# Mutating a minibinder against DNA-binding protein HU 1

The surface covered by the binder lay on DNA-binding protein HU 1 from Chloroflexota, and took in two helices, the loop between them and a neighbouring strand. It was largely aliphatic, with acidic side chains at its margins. The binder was a helical protein of 69 residues that met it with its first two helices.

Target sequence: MANTLTKTDLIAKVAKDVEIKKDDASAIVGAVLDAIVEALKAGEKVTLTGFGTFEVRKTAARVGTNPRTKEKIQIPAGKRVSFSVGTQLREAVSGKGK

Starting binder sequence: SMSLAQYQILAELMAFAVKREDDKRILKAFIRILKRVIKILKKKGKGTEDLIKQYKKILKMAKKKLKAQ

Backbone model:
Amino acid sequence: MANTLTKTDLIAKVAKDVEIKKDDASAIVGAVLDAIVEALKAGEKVTLTGFGTFEVRKTAARVGTNPRTKEKIQIPAGKRVSFSVGTQLREAVSGKGK
Amino acid sequence: SMSLAQYQILAELMAFAVKREDDKRILKAFIRILKRVIKILKKKGKGTEDLIKQYKKILKMAKKKLKAQ
């Protein structure tokens, strides 16, 4: 088994833990993910208390180097989605025994 | 089995999603899971009253949205 938990695996775990049908778990997981995407497309932050914050950050235009040709290239300004880990999630993962 | 802190995060996620959801089929799924979560929290008993109120509020919103289409 791979070390990666897929969306399908997450849905199955939710269905088991909450004791609901897989189809219901699938609909809900999808709806939450879609809501996050829609909020970020609208330029909103998504703050989930105890978990973290999703936001869109702007990246500056810059000059890069083509690794194949060594030529300078212009990299335009852009956007990227970032996730800032909340304190509770960070502490849970750090291995402090709780 | 989920901790109370996990149910608090889940409530925030579900409220966030329900507010933005207009599909009847998906709203019905939310209603089913919200009823199930409330039942689970009632069985836990101690310290769950505020969480149950939160989930009932989300359930009421989902039902209102389903009816209002």
């Amino acid at each position: 088994m791979a070390n990666t938990l897929t969306k399908t695996d997450l849905i199955a775990k939710v269905a088991k833990d909450v004791e609901i049908k897989k189809d219901d778990a699938s609909a809900i997981v999808g709806a939450v993910l879609d809501a996050i995407v829609e909020a970020l497309k609208a330029g909103e932050k998504v703050t989930l208390t105890g978990f973290g914050t999703f936001e869109v950050r702007k990246t500056a235009a810059r000059v890069g180097t083509n690794p194949r040709t060594k030529e300078k290239i212009q990299i335009p300004a852009g956007k990227r989605v970032s996730f800032s880990v909340g304190t509770q999630l960070r502490e849970a993962v750090s291995g402090k025994g709780k | 089995s989920m901790s109370l802190a996990q149910y608090q995060i889940l409530a925030e996620l579900m409220a966030f999603a329900v507010k933005r959801e207009d599909d009847k089929r998906i709203l019905k799924a939310f209603i089913r899971i919200l009823k199930r979560v409330i039942k689970i929290l009632k069985k836990k008993g101690k310290g769950t009253e505020d969480l149950i109120k939160q989930y009932k509020k989300i359930l009421k919103m989902a039902k209102k949205k389903l009816k209002a289409q």

Binding was never measured, and every structure and effect described here was computed. Each mutant was made from, and compared with, the best design up to that point, called the parent. All mutations were in the binder.

## Leu13→Met and Arg32→Asp

In the starting design, Leu13 rested on target Leu48, and Arg32 formed a salt bridge with target Asp24. After both mutations, the binder was predicted to bind much as before. Met13 also reached target Val32 and Phe51, while Asp32 put like charges close together at target Asp24. The wider hydrophobic contact may have offset the repulsion, or neither may have mattered much.

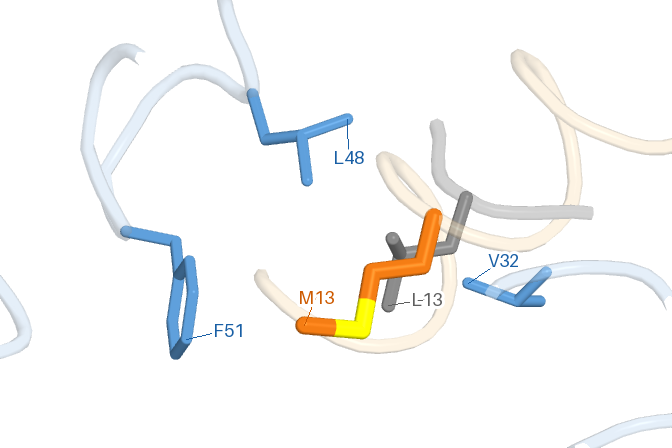
Leu13→Met with target Val32, Leu48 and Phe51; in the close-ups, old side chains are gray, new ones orange and target residues blue. In every panel, a dashed line is a polar contact in that particular model; the text follows the consensus of the predictions, so the two can differ.

## Arg20→Lys and Glu21→Leu

Arg20 lay against target Ala35 and paired with target Glu44, while Glu21 only grazed target Ala31. All told, this mutant bound no differently in the prediction. Lys20 kept both interactions, as suited another long, positive side chain, and Leu21 remained peripheral.

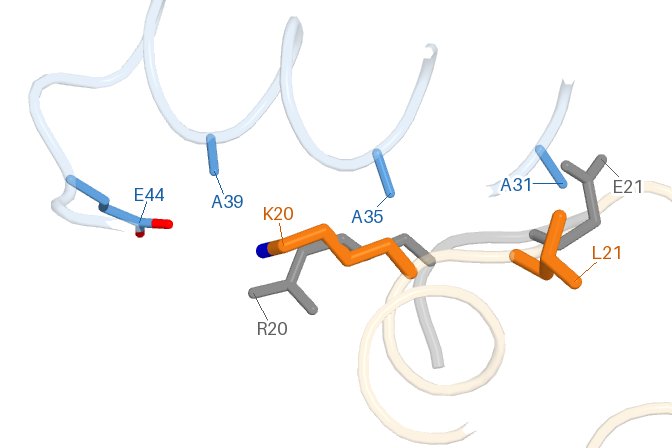
Arg20→Lys and Glu21→Leu with target Ala31, Ala35, Ala39 and Glu44.

## Glu12→Tyr, Arg25→Val, Ala29→Ile and Arg36→Ile

Glu12 touched target Leu48 and hydrogen-bonded to target Thr49, including its backbone. Arg25 brushed target Ala27, Ala29 met target Asp24, and Arg36 lay along target Val18, Glu19 and Ile20, forming a salt bridge with the glutamate. Of parent and mutant, the better predicted binder was the parent, by far. The mutant could not be placed reliably on the target. Removing polar interactions at both ends of the interface was a plausible cause, but no single mutation could be blamed.

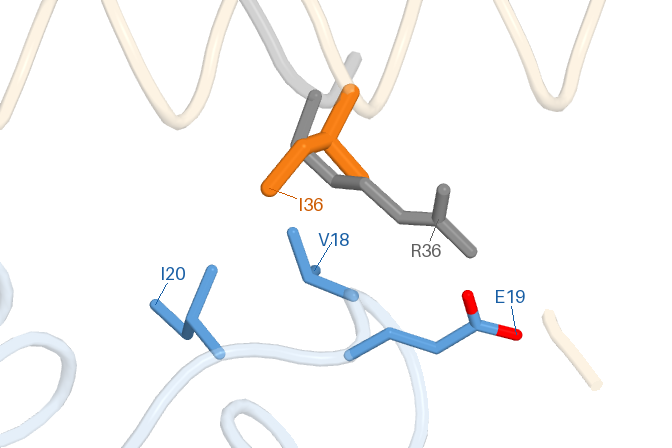
Arg36→Ile with target Val18, Glu19 and Ile20.

## Arg25→Lys, Ile26→Val, Phe30→Ile and Arg36→Met

Arg25 and Ile26 skimmed the target near its Ala27, Phe30 covered target Ile28 and Ala31, and Arg36 paired with target Glu19. Applied to the parent, these mutations strongly disfavored predicted binding. Ile30 no longer reached target Ala31, and Met36 touched target Glu19 and Ile20 without a salt bridge. The missing ring and the nonpolar side chain beside an acid were both possible causes.

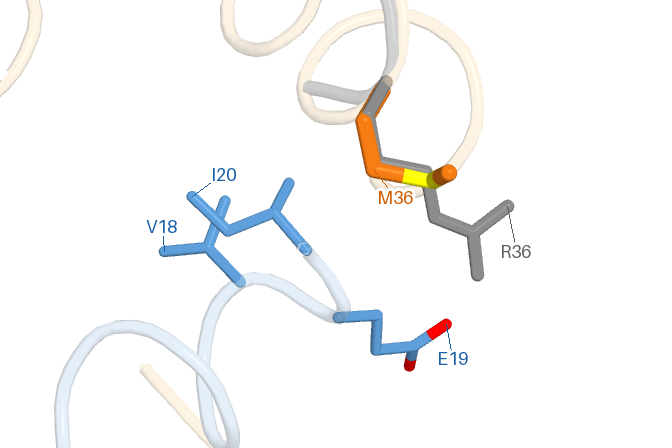
Arg36→Met with target Val18, Glu19 and Ile20.

## Arg20→Trp and Glu21→Leu

Arg20 spanned target Ala35 and Glu44, and Glu21 sat at the fringe of target Ala31. It seemed that this pair, when placed in the parent, was unfavorable to modelled binding. Trp20 lay on target Ala35, Glu38 and Ala39, the salt bridge disappeared, and binder Arg36 lost some packing. Because Leu21 had been harmless alongside Lys20, tryptophan was the likely cause, perhaps being too bulky for this partly acidic edge.

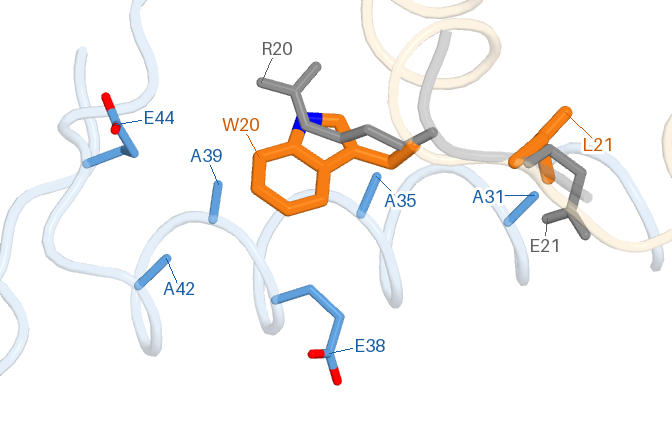
Arg20→Trp and Glu21→Leu with target Ala31, Ala35, Glu38, Ala39, Ala42 and Glu44.

## Ala17→Leu and Arg36→Phe

Ala17 sat against target Val32, and Arg36 followed the target from Val18 to Ile20. With these mutations engineered in, the binder was expected to be a far looser partner. No dependable model of the complex emerged. Leucine may have crowded the closely packed helices, and phenylalanine offered nothing polar to target Glu19.

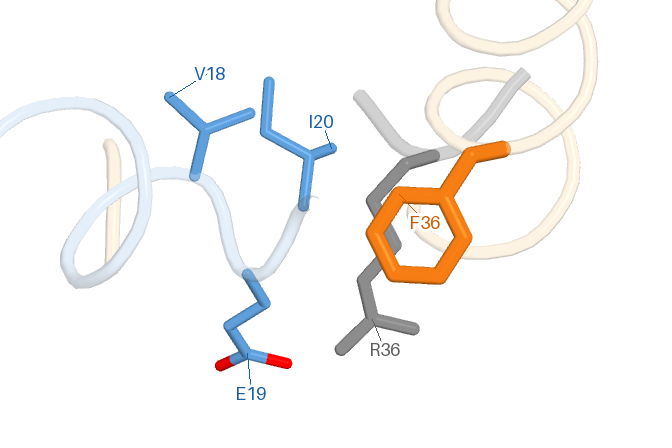
Arg36→Phe with target Val18, Glu19 and Ile20.

## Ile9→Thr and Ile33→Val

Ile9 made only glancing contact with target Thr49, whereas Ile33 nestled among target Val18, Ile20 and Ile28. After the two mutations, the binder was predicted to bind much more tightly, and this mutant became the parent. Thr9 had no persistent contact, and Val33 exchanged target Val18 for Asp24. Binder Met2 and Leu10 now reached target Val18, and binder Met14 met target Ile28. The helices may have settled differently, but the contacts did not reveal which mutation was responsible.

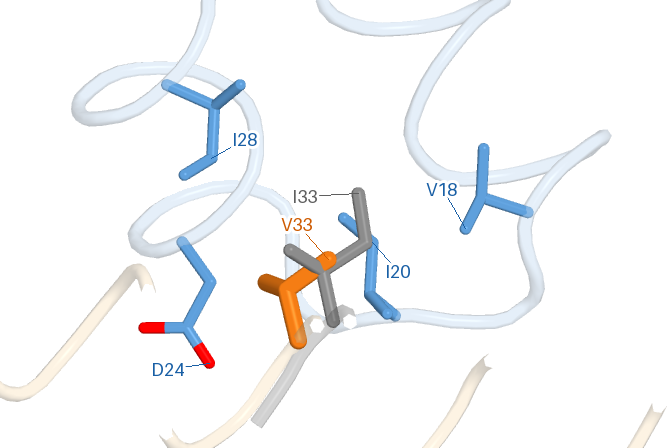
Ile33→Val with target Val18, Ile20, Asp24 and Ile28.

## Glu12→Tyr, Leu13→Met, Glu21→Ile and Phe30→Trp

In the new parent, Glu12 hydrogen-bonded to target Thr49, Leu13 touched target Val32 and Leu48, Glu21 grazed target Ala31, and Phe30 covered target Ile28 and Ala31. Overall, the mutant's predicted binding was no different. Tyr12 leaned on target Thr49 without hydrogen bonds, Met13 added target Phe51, Ile21 settled on target Ala31, and Trp30 retained the old ring's partners. Extra packing may have compensated for the hydrogen bonds.

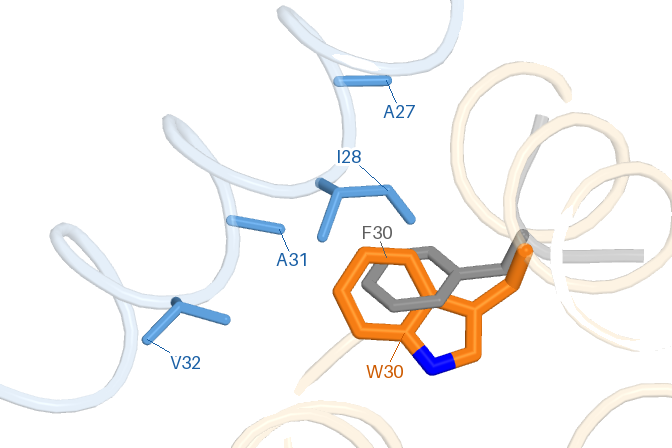
Phe30→Trp with target Ala27, Ile28, Ala31 and Val32.

## Ala17→Pro and Phe30→Tyr

Ala17 fitted against target Ala31 and Val32, near where Phe30 met target Ile28 and Ala31. Of the two designs, the parent was by far the better binder in the prediction. Pro17 kept its neighbours, but the binder shifted, Tyr30 lost regular contact, and binder Phe16 left target Ile36. Proline lacks the amide hydrogen needed within a helix and may have distorted the first one.

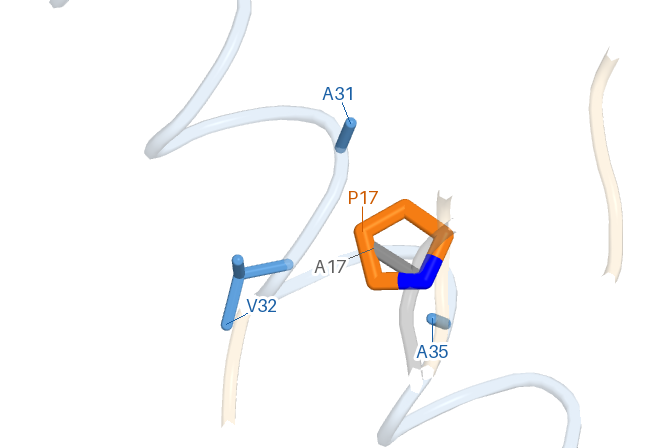
Ala17→Pro with target Ala31, Val32 and Ala35.

## Arg36→Gln and Ile40→Ala

Arg36 touched target Ile20 and held target Glu19 by a salt bridge and a backbone hydrogen bond; Ile40 also leaned on that glutamate. In the parent, these mutations were computed to be roughly binding-neutral. Gln36 kept only target Ile20, and Ala40 fell out of contact. The salt bridge therefore appeared dispensable, at least with a polar replacement.

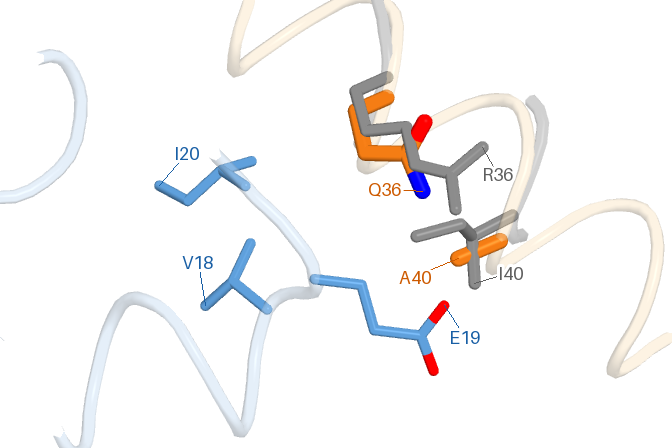
Arg36→Gln and Ile40→Ala with target Val18, Glu19 and Ile20.

## Ser1→His, Leu10→Tyr, Ala17→Met and Ala29→His

Ser1 brushed target Asp17, Leu10 touched target Val18, Ala17 faced target Ala31 and Val32, and Ala29 hovered by target Asp24, Ala27 and Ile28. Together, the mutations seemed highly unfavorable to predicted binding. Met17 extended to target Ala35 and His29 hydrogen-bonded to target Asp24, yet binder Glu12 lost its hold on target Thr49. The larger side chains may have propped the binder out of position despite making new contacts.

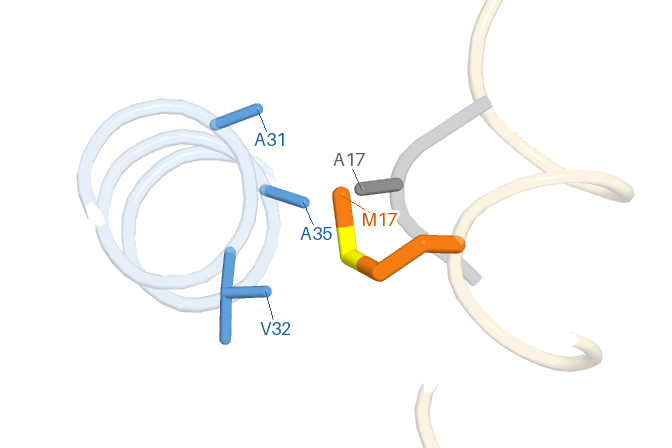
Ala17→Met with target Ala31, Val32 and Ala35.

## Met14→Phe, Phe16→Ile, Phe30→Tyr and Val33→Phe

Met14, Phe30 and Val33 all converged on target Ile28, while Phe16 covered target Ala35, Ile36 and Val46. So engineered, the binder was expected to be an essentially unchanged partner. Phe14 added target Val32 and Phe33 reached target Val14 and Val18, but Ile16 hardly met the target. Gains and losses may have cancelled. Tyr30 packed as phenylalanine had, which pointed to proline as the trouble in the earlier Tyr30 mutant.

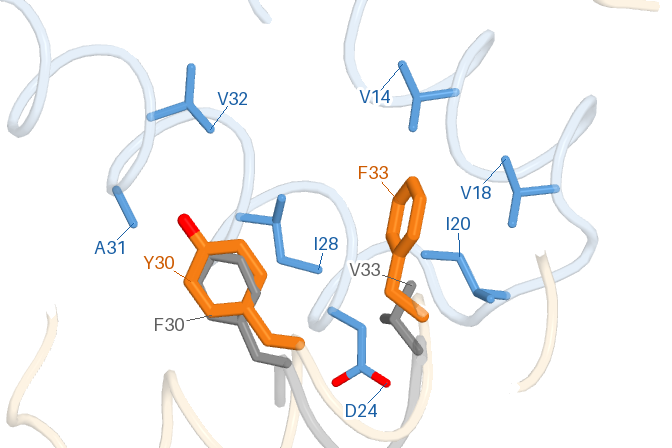
Val33→Phe and Phe30→Tyr with target Val14, Val18, Ile20, Asp24, Ile28, Ala31 and Val32.

## Arg36→Lys and Gln54→Lys

Arg36 engaged target Glu19 and Ile20, whereas Gln54, on the third helix, had no lasting target contact. After these mutations, predicted binding stayed about the same. Lys36 preserved the packing and salt bridge, consistent with its similar chemistry, and Lys54 remained outside the interface.

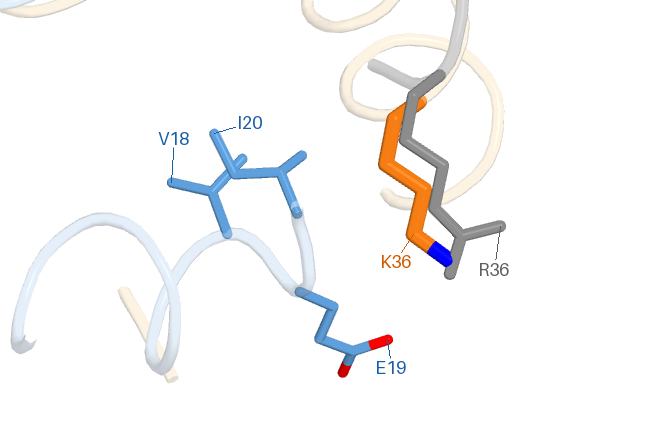
Arg36→Lys with target Val18, Glu19 and Ile20.

## Met2→Leu, Phe16→Trp, Arg36→Val and Val37→Leu

Met2 lay on target Asp17 and Val18, Phe16 on target Ala35, Ile36 and Val46, and Arg36 on target Glu19 and Ile20; Val37 just reached target Val18. All told, this mutant was predicted to bind far more weakly. Trp16 kept the same partners and Leu37 packed against target Val18, but Val36 lost target Glu19, and binder Glu12 lost its hydrogen bonds. Another nonpolar residue at position 36 was suspect, although the bulk of Trp16 could also have contributed.

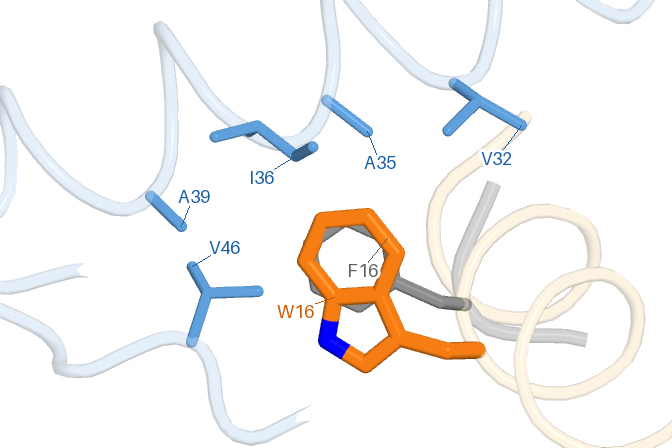
Phe16→Trp with target Val32, Ala35, Ile36, Ala39 and Val46.

## Ala17→Met and Ile40→Val

Ala17 abutted target Ala31 and Val32, and Ile40 touched target Glu19. Between parent and mutant, the prediction heavily favored the parent. Met17 had the same partners as alanine, and Val40 had none. Since losing the contact at position 40 had been tolerated before, methionine was the likelier cause, presumably for lack of room between the helices.

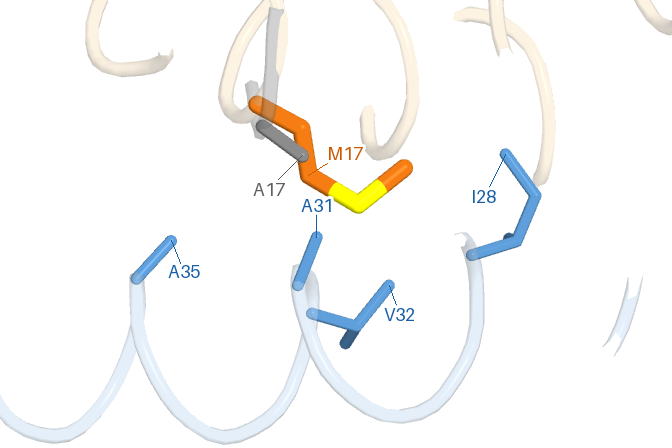
Ala17→Met with target Ile28, Ala31, Val32 and Ala35.

## Phe16→Leu, Val33→Phe, Arg36→Lys and Lys46→Asp

Phe16 covered target Ala35, Ile36 and Val46, Val33 touched target Ile20, Asp24 and Ile28, and Arg36 paired with target Glu19. Lys46 lay off the interface. Applied to the parent, the set was about neutral for modelled binding. Leu16 gave up target Val46, Phe33 gained target Val18, and Lys36 packed without a salt bridge. Binder Thr9 acquired a hydrogen bond to the backbone of target Thr49. These small exchanges apparently balanced out.

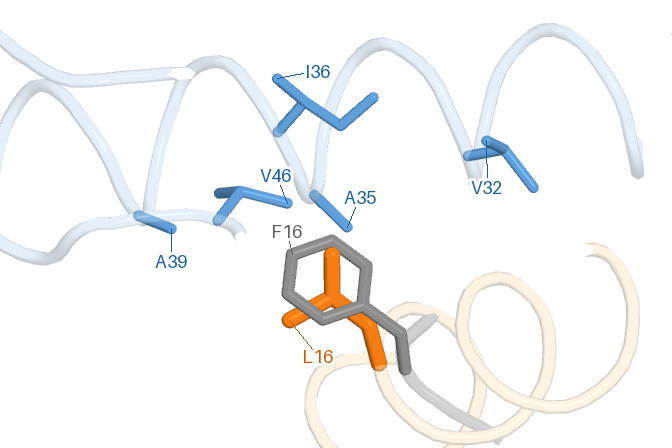
Phe16→Leu with target Val32, Ala35, Ile36, Ala39 and Val46.

## Ser1→Ala, Leu13→Glu, Arg20→Asn and Arg32→Ala

Ser1 skimmed target Asp17, Leu13 packed against target Val32 and Leu48, and Arg20 and Arg32 paired with target Glu44 and Asp24, respectively. The combination appeared severely unfavorable to predicted binding. The mutant found no well-defined position on the target. Burying glutamate among hydrophobic residues was probably costly, although both salt bridges were removed at the same time.

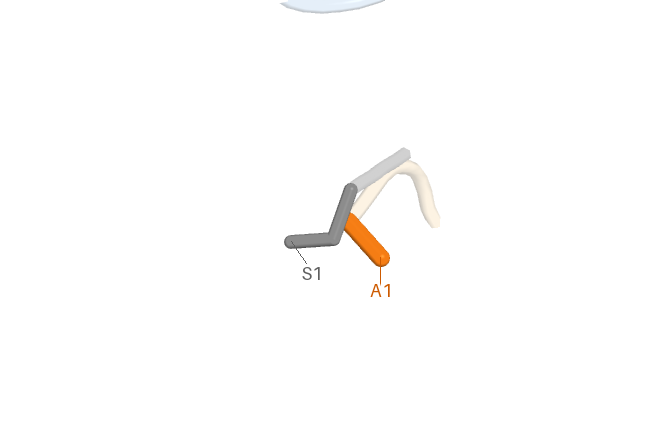
Ser1→Ala, with the mutant superimposed on the parent's pose and no target residue near enough to draw.

## Phe16→Leu, Arg20→Lys, Ile26→Val and Val33→Met

Phe16 lay over target Ala35, Ile36 and Val46, Arg20 joined target Ala35 and Glu44, Ile26 grazed target Ala27 and Ala31, and Val33 met target Ile20, Asp24 and Ile28. With these mutations built in, the binder was expected to be a tighter partner, and it replaced the parent. Leu16 kept all of phenylalanine's contacts, Lys20 lacked the salt bridge, and Val26 stayed marginal. Met33 spanned target Val18, Ile20 and Ile28, while binder Thr9 reached target Phe51 and binder Ala29 met target Asp24 and Ile28. Flexible aliphatic side chains may have fitted the surface better, but no mutation was isolated.

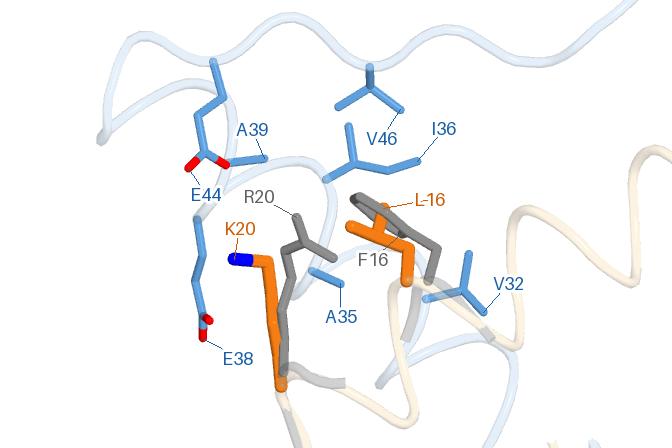
Phe16→Leu and Arg20→Lys with target Val32, Ala35, Ile36, Glu38, Ala39, Glu44 and Val46.

## The final design and the target's preferences

That mutant was the best overall, with a confidently modelled interface and much stronger predicted binding than the starting design. It carried Ile9→Thr, Phe16→Leu, Arg20→Lys, Ile26→Val and Ile33→Met, the last by way of valine.

Final binder sequence: SMSLAQYQTLAELMALAVKKEDDKRVLKAFIRMLKRVIKILKKKGKGTEDLIKQYKKILKMAKKKLKAQ

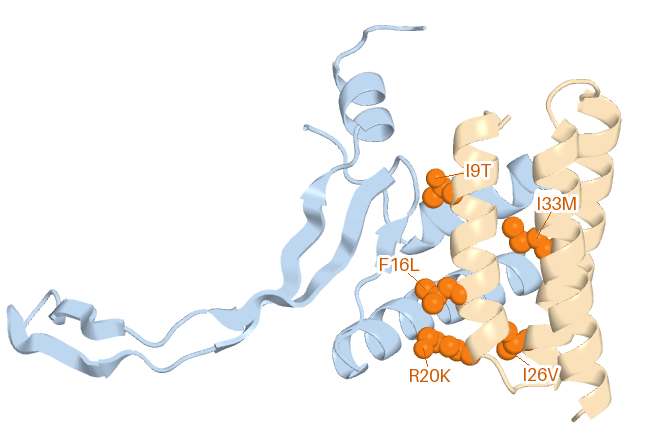
The whole final complex, with the target pale blue, the binder pale orange and side chains that differ from the start as orange spheres.

The predictions favored a hydrophobic face across both binding helices, though most evidence came from combined mutations. On the first helix, this meant leucine or methionine at position 13 against target Val32 and Leu48, leucine or phenylalanine at 16 over target Ala35, Ile36 and Val46, and alanine at 17 against target Val32. On the second, it meant an aromatic ring at 30 over target Ile28 and Ala31, and a hydrophobic residue at 33, methionine in the best design, among target Val18, Ile20 and Ile28.

At the margins, the predictions favored threonine at binder position 9, arginine or lysine at 20, and a long polar side chain at 36 beside target Glu19. Binder Glu12 and Arg32 remained paired with target Thr49 and Asp24, although neither interaction appeared essential. The changes to avoid were anything larger than alanine at 17 and a nonpolar residue at 36, which lowered predicted binding in every mutant that carried them, and, on thinner evidence, an acid at 13 or tryptophan at 20.